Interviewer: Which residue stands out at this site on the HTH arsR-type domain-containing protein from Alphaproteobacteria? Here are the sequences.

Target: MPSRIIVSRDLAELLKLLAHPDRLRMIEELRNGELDVSGIAEALMLPATRVSQHLAQMRAHRLVEERRDGRNHYYRLSHPHLAEWVVDALQFVDIRNRLDEAEHIDTARALWSAGAKTPSH

Starting nanobody, numbered sequentially rather than by an antibody scheme: QVQLQESGGGLVQAGGSLRLSCAASGTIIRFNPVGWYRQAPGKEREFVATIAILGTTKYADSVKGRFTISRDNAKNTVYLQMNSLKPEDTAVYYCAVLDRKNRGVAYWGQGTQVTVSS

The two are predicted to dock like this:
């Protein structure tokens, strides 16, 4: 049985689960312990229903664990080092050039829009 | 050796605005959480705002809705936009690079004075 093929498929499934910006931000927020849905939703500025949907999928694949305390449901990373690994992956991303271009364009558009206030929230 | 340089402080009237900048050499701001802290005379240094590596922001209750933290990775700079300033915001403001694994501060800046007159 070729164990390399099984290991590479398992890693690919993990990467598919991580392939969402909101999930990556949730993983970073959980780096220091557990949060409930409302804590995550407030931090990410997302609807609680969107956060619950992400958590359900991540829990089904054992990326997070749920702890019930009365009516409260808290979530933590199944593997605390996952957050560090995700951040370390930034070293393989050339975001410098893309962020420079996007920010210049967005700044010019904002100024050209006749002094509109920065968007609230 | 890591150096953090704050700028943008000064004297402003209540209700006014200031934008603080924190520039660093190298890429340290890109790969670490960054925070702003402040210390008024005779008081302990207190948390103001943080920005996580993937962009999540957090604020002290006393500044929510008035202050905005942001990061420009290309310029290795973190900003604190301070609006609707109050005399109570008068303090020395410090930029801090936070430890990725722990919540402690790894490096402090020199500080920049913000004075809000009534």
């Amino acid at each position: 049985m070729p164990s390399r093929i099984i290991v590479s498929r398992d890693l690919a499934e993990l990467l598919k689960l991580l392939a969402h910006p909101d999930r990556l931000r949730m993983i970073e927020e959980l780096r220091n312990g557990e949060l409930d849905v409302s804590g995550i939703a407030e931090a990410l500025m997302l609807p609680a229903t969107r956060v619950s949907q992400h958590l359900a999928q991540m829990r089904a694949h054992r990326l997070v664990e749920e702890r019930r305390d009365g009516r409260n449901h808290y979530y933590r990373l199944s593997h605390p080092h996952l957050a560090e690994w995700v951040v370390d992956a930034l070293q393989f991303v050339d975001i410098r050039n893309r962020l420079d271009e996007a920010e210049h364009i967005d700044t010019a558009r904002a100024l050209w829009s006749a002094g509109a206030k920065t968007p609230s929230h | 050796q890591v150096q953090l340089q704050e700028s943008g402080g000064g004297l402003v009237q209540a209700g006014g605005s200031l934008r603080l900048s924190c520039a660093a050499s190298g890429t340290i701001i890109r790969f670490n959480p960054v925070g702003w802290y402040r210390q008024a005379p005779g008081k302990e240094r207190e948390f103001v705002a943080t920005i996580a590596i993937l962009g999540t922001t957090k604020y002290a209750d006393s500044v929510k809705g008035r202050f905005t933290i942001s990061r420009d990775n290309a310029k290795n700079t973190v900003y604190l936009q301070m609006n609707s300033l109050k005399p109570e915001d008068t303090a020395v403001y410090y930029c801090a690079v936070l430890d990725r694994k722990n919540r402690g501060v790894a490096y402090w800046g020199q500080g920049t004075q913000v004075t809000v007159s009534s």

Designer: The target's E28, a helix glutamate that hydrogen-bonds to the binder's backbone at both I53 and L54 in CDR2. All structures and binding changes here are computed, and none is confirmed by measurement.

Interviewer: Starting from that reference, what do I53V and K58H in CDR2 do, with K101F in CDR3?

Designer: Predicted affinity rises, and this variant becomes the reference. The pose shifts, but V53 keeps its contacts with target E28 and V87. H58 hydrogen-bonds to target E29 and F101 rests against target E84, each replacing a salt bridge. Neither lysine seems essential, though no single edit can take the credit.

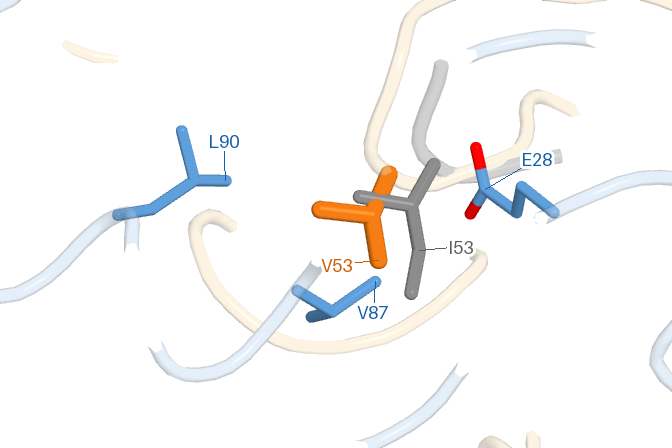
I53V beside target E28, V87 and L90, with the old side chain gray, the new one orange and target residues blue. These views use one predicted model apiece and draw its polar contacts as dashes; the text goes by what most predictions agree on, which may be fewer bonds.

Interviewer: What about L54K with Y59F, both in CDR2?

Designer: They are predicted to be severely damaging, and no reliable pose emerges. L54 nestles among target L24, R25, E28 and L90, while Y59 has no lasting contact. Putting a charge into that partly greasy niche is the likelier problem.

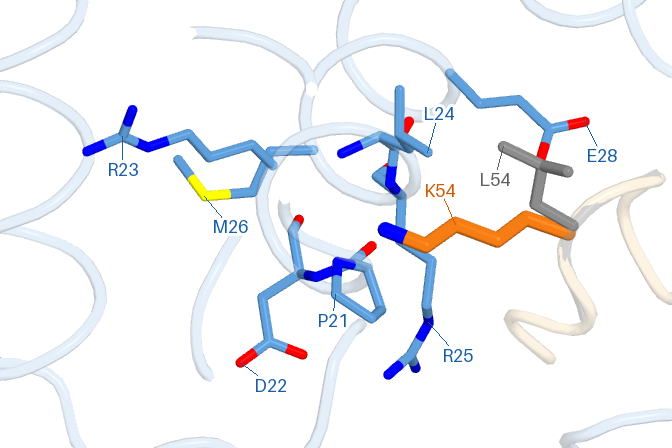
L54K overlaid on the reference pose, near target L24, R25 and E28.

Interviewer: And the neighbors T56H and T57V?

Designer: Predicted affinity falls sharply, leaving the placement uncertain. T56 hydrogen-bonds to target R25 and fits against E29 and A43, whereas T57 makes no regular contact. A histidine ring may not fit where the small threonine does.

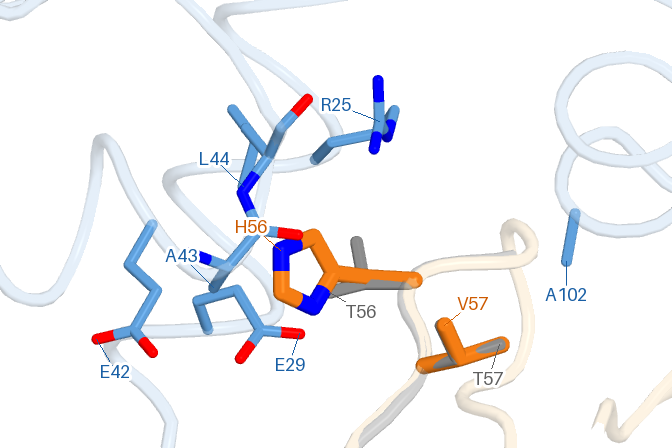
T56H and T57V overlaid on the reference pose, near target R25, E29 and A43.

Interviewer: How does V53I fare with R100S in CDR3?

Designer: It underperforms badly in silico, without a dependable pose. Isoleucine already sits at the interface in the starting design, so suspicion falls on R100S. Serine cannot supply arginine's salt bridges to target E84 and D88.

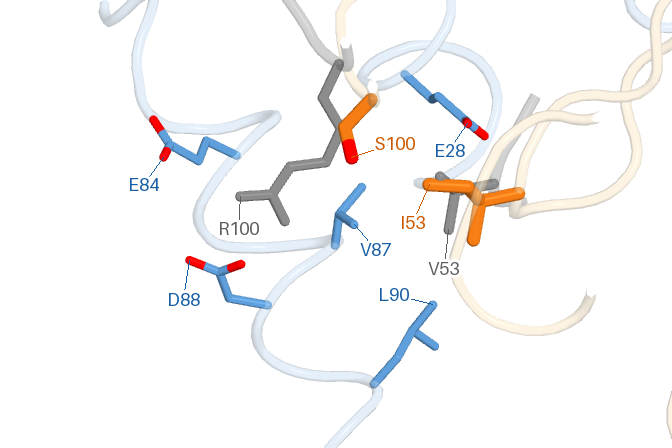
R100S and V53I with target E28, E84, V87 and D88.

Interviewer: Suppose F31K in CDR1 joins I51V and F101Y.

Designer: That is expected to hurt, and the binder's position becomes unclear. F31 lies against target L90 and Q91, F101 against E84, and I51 has no stable partner. Lysine may be a poor substitute for the flat nonpolar ring, but the edits cannot be separated.

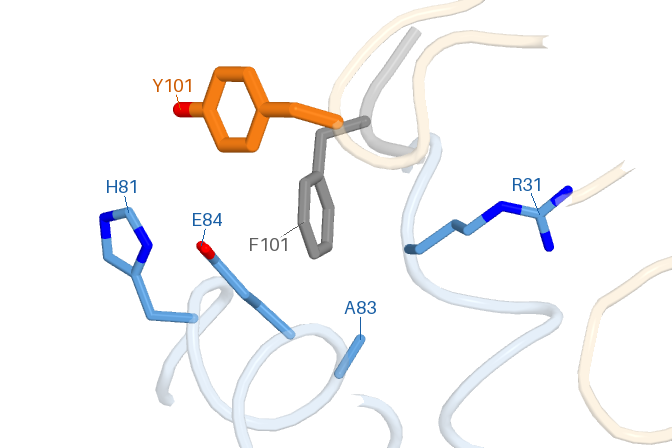
F101Y overlaid on the reference pose, near target R31, H81 and E84.

Interviewer: What happens with T57L in CDR2 and N102T in CDR3?

Designer: The variant outperforms the reference in silico and replaces it. L57 only grazes target A43, and T102 gives up a faint contact with target N32, so any benefit may be indirect. As the pose shifts, F101 meets N32, and binder R103 forms a salt bridge with target E28 and leans on R31. Binder A52 leaves E28, and R100 loses a backbone hydrogen bond to R31.

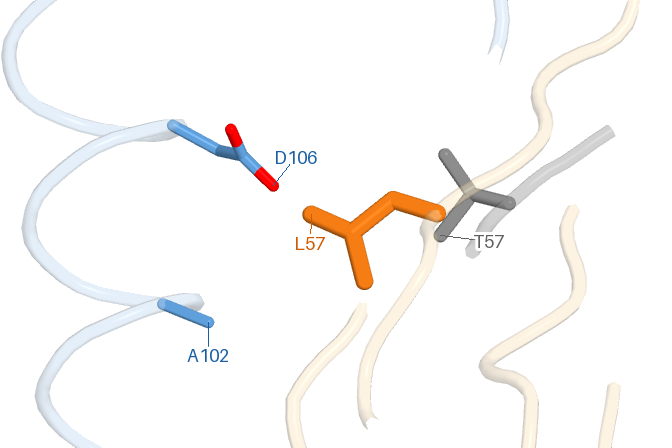
T57L with target A102 and D106.

Interviewer: How about T56L with R100T?

Designer: Predicted affinity falls steeply, and no trustworthy pose remains. Leucine lacks the hydroxyl that T56 offers target R25. Threonine cannot reproduce R100's salt bridge to target D88 and is much shorter than the chain lying along V87. Either loss could matter.

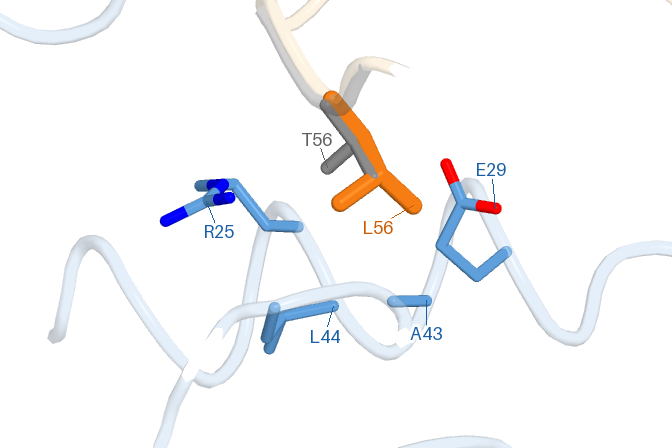
T56L overlaid on the reference pose, near target R25, E29 and A43.

Interviewer: And V53H together with T56D?

Designer: The pair is predicted to be very damaging, with the binding geometry unresolved. Histidine would bring a polar ring to the nonpolar target V87. Aspartate might attract target R25, but it would also sit by E29, a like charge.

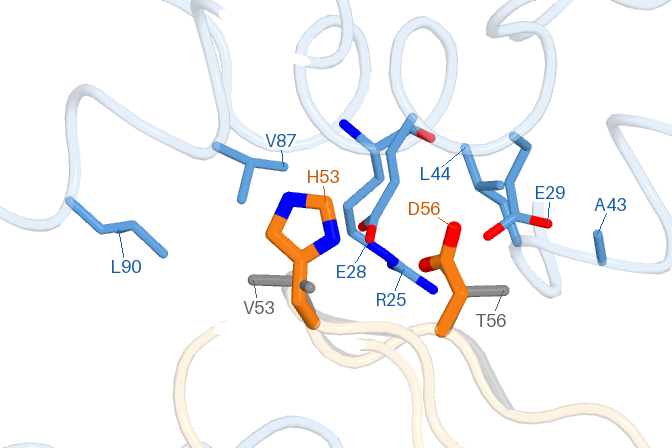
V53H and T56D overlaid on the reference pose, near target R25, E28, E29 and V87.

Interviewer: What comes of R30K in CDR1, plus V53A and T56F?

Designer: They are expected to hurt greatly, and yield no convincing pose. Binder R30 hydrogen-bonds to the target backbone at L90 and V93 and touches I95, which lysine may not match. Alanine offers target V87 less surface, and phenylalanine replaces T56's hydroxyl with bulk.

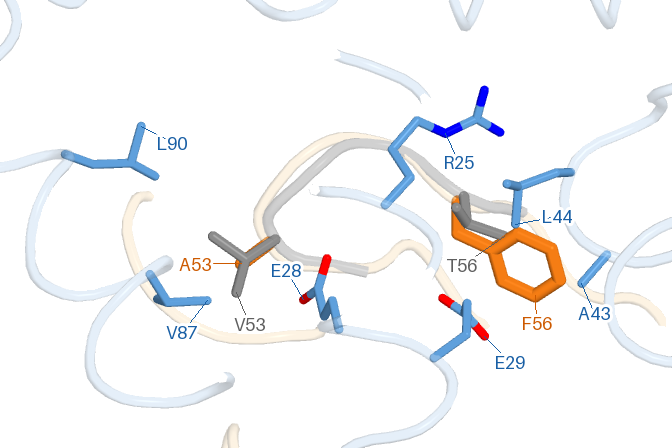
T56F and V53A overlaid on the reference pose, near target R25, E29 and V87.

Interviewer: What about L57V and F101Y?

Designer: This variant underperforms heavily in silico, and its placement is unreliable. L57 merely brushes target A43, but F101 now sits among target N32, P80, H81 and E84. An added hydroxyl might crowd that spot, although tyrosine never appears as a lone edit.

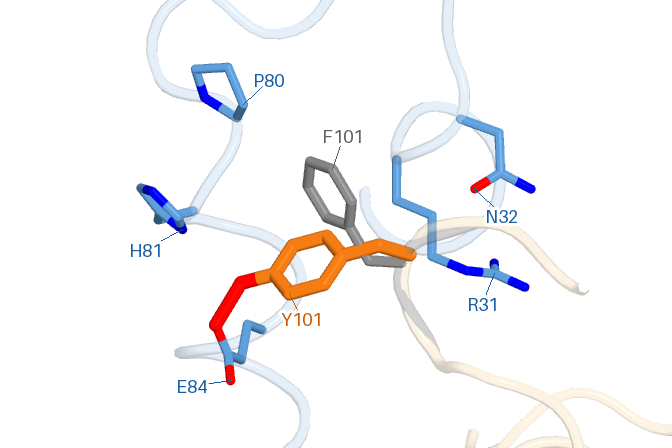
F101Y with target N32, P80, H81 and E84.

Interviewer: How do G55S, R100K and F101P combine?

Designer: Predicted affinity falls, and the pose moves. S55 loses glycine's light touch on target E28. K100 trades target V87 and D88 for a backbone hydrogen bond to R31, while P101 only skims R31 and N32. R103 also loses its salt bridge to E28, so CDR3's hold appears to loosen.

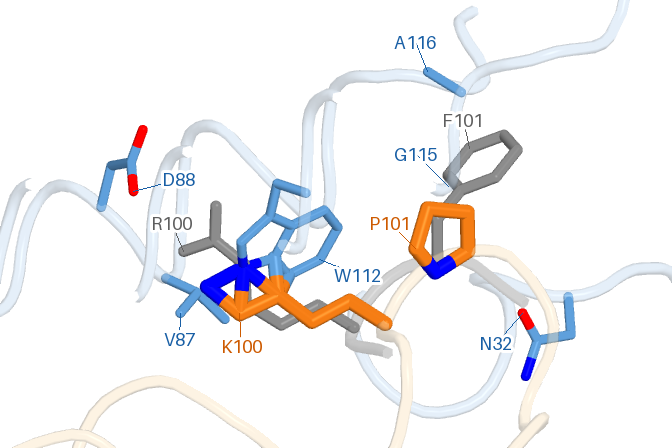
R100K and F101P with target N32, V87 and D88, the old binder overlaid on the new pose.

Interviewer: And F31S with F101Q?

Designer: They are predicted to be damaging. In a shifted pose, S31 leaves target L90 and Q91 and scarcely reaches V87. Q101 makes hydrogen bonds to target R31 and N32, but these apparently do not make up for removing both aromatic rings.

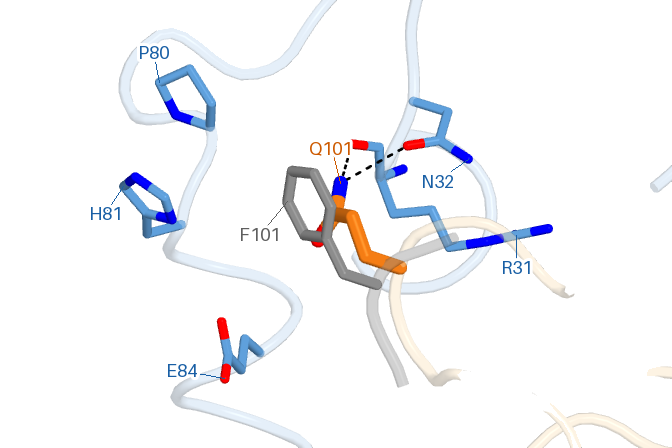
F101Q with target R31, N32, P80, H81 and E84.

Interviewer: What do V53L and R100K give?

Designer: A large fall in predicted affinity. Yet L53 keeps target E28 and V87 and adds L90, and K100 keeps V87 and the D88 salt bridge. As the pose moves, F31 loses L90, and F101 swaps packing on target N32 for a backbone hydrogen bond. Leucine may displace F31, but the contacts hardly explain so large a drop.

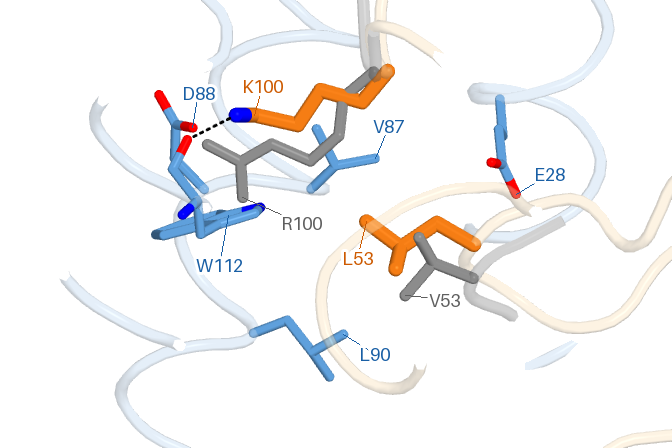
V53L and R100K with target E28, V87, D88 and L90, the old binder overlaid on the new pose.

Interviewer: How does R30V do alongside F101H?

Designer: It underperforms in silico. V30 cannot make arginine's hydrogen bonds to the target backbone and just brushes I95. H101 hydrogen-bonds to target E84 but loses N32, P80 and H81. The pose also shifts, taking R100 off target V87 and R103 off E28, so the cost may be spread across the interface.

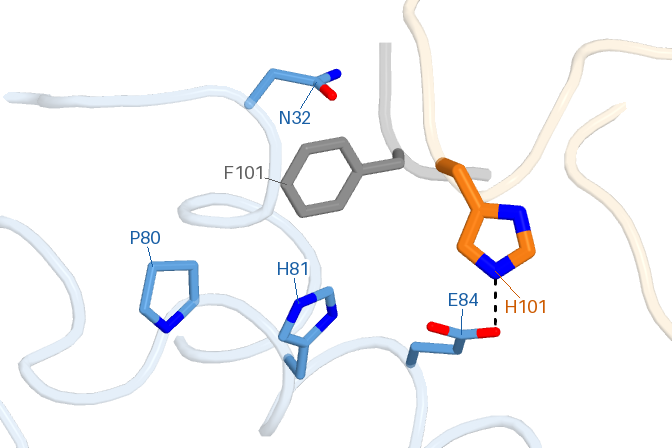
F101H with target N32, P80, H81 and E84.

Interviewer: What about L54V with G55S?

Designer: These are expected to hurt considerably, and no credible pose is found. Valine may be too short to span target L24 and L90 as leucine does. G55 only grazes target E28, but its flexibility may help shape the loop.

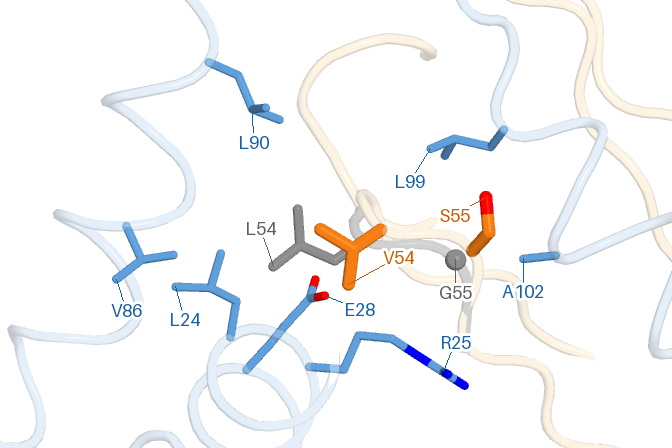
L54V and G55S overlaid on the reference pose, near target L24, R25, E28 and L90.

Interviewer: And V53Y with H58N?

Designer: Predicted affinity falls a long way, with the pose left in doubt. Tyrosine may be too large for valine's place by target E28 and V87, and asparagine may not preserve H58's hydrogen bond to target E29.

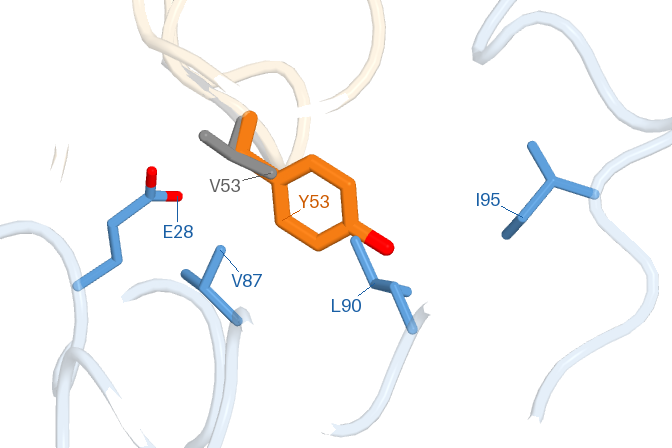
V53Y overlaid on the reference pose, near target E28, V87 and L90.

Interviewer: How about I51H in CDR2 with A106D in CDR3?

Designer: The pair is predicted to be advantageous and is carried forward. The pose shifts, but neither position has a consistent target contact before or after, so direct contacts do not explain the gain.

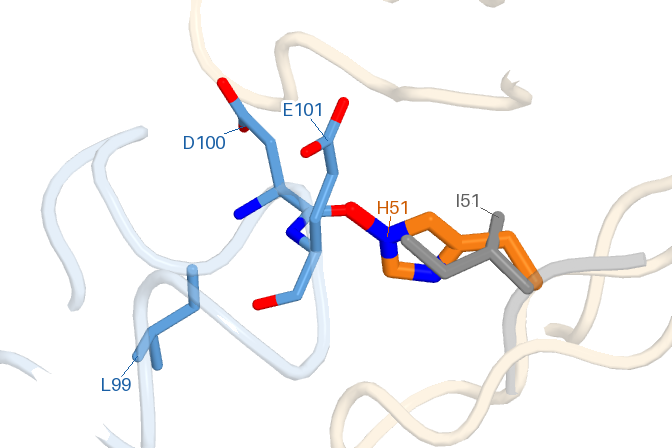
I51H with target L99, D100 and E101.

Interviewer: Which design comes out best overall?

Designer: That variant, carrying I51H, I53V, T57L, K58H, K101F, N102T and A106D. Its predicted affinity is far above the start's, though the modelled interface is only moderately confident.

Its sequence is: QVQLQESGGGLVQAGGSLRLSCAASGTIIRFNPVGWYRQAPGKEREFVATHAVLGTLHYADSVKGRFTISRDNAKNTVYLQMNSLKPEDTAVYYCAVLDRFTRGVDYWGQGTQVTVSS

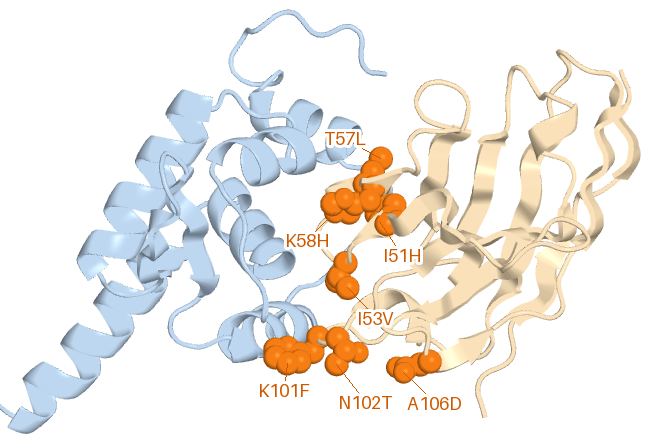
The final complex, with the target pale blue, the binder pale orange and side chains that differ from the start as orange spheres.

Interviewer: So what does this target want from a binder?

Designer: Since the edits come in groups, each preference is an inference. In CDR2, the predictions favor compact V53 against target V87 and L54 between target L24 and L90, both presenting their backbone to E28. Small, polar T56 serves target R25, and H58 hydrogen-bonds to E29.

Phenylalanine is favored at binder 31, against target L90 and Q91, and at 101, among N32, P80, H81 and E84. Arginine suits binder 30, 100 and 103, reaching the target's L90 backbone, D88 and E28 respectively. Framework K64 adds a salt bridge to target E42.

The predictions argue against rings at binder 53, a charged or shorter side chain at 54, bulk or negative charge at 56, and replacing either phenylalanine, R30 or R100, even with a close relative.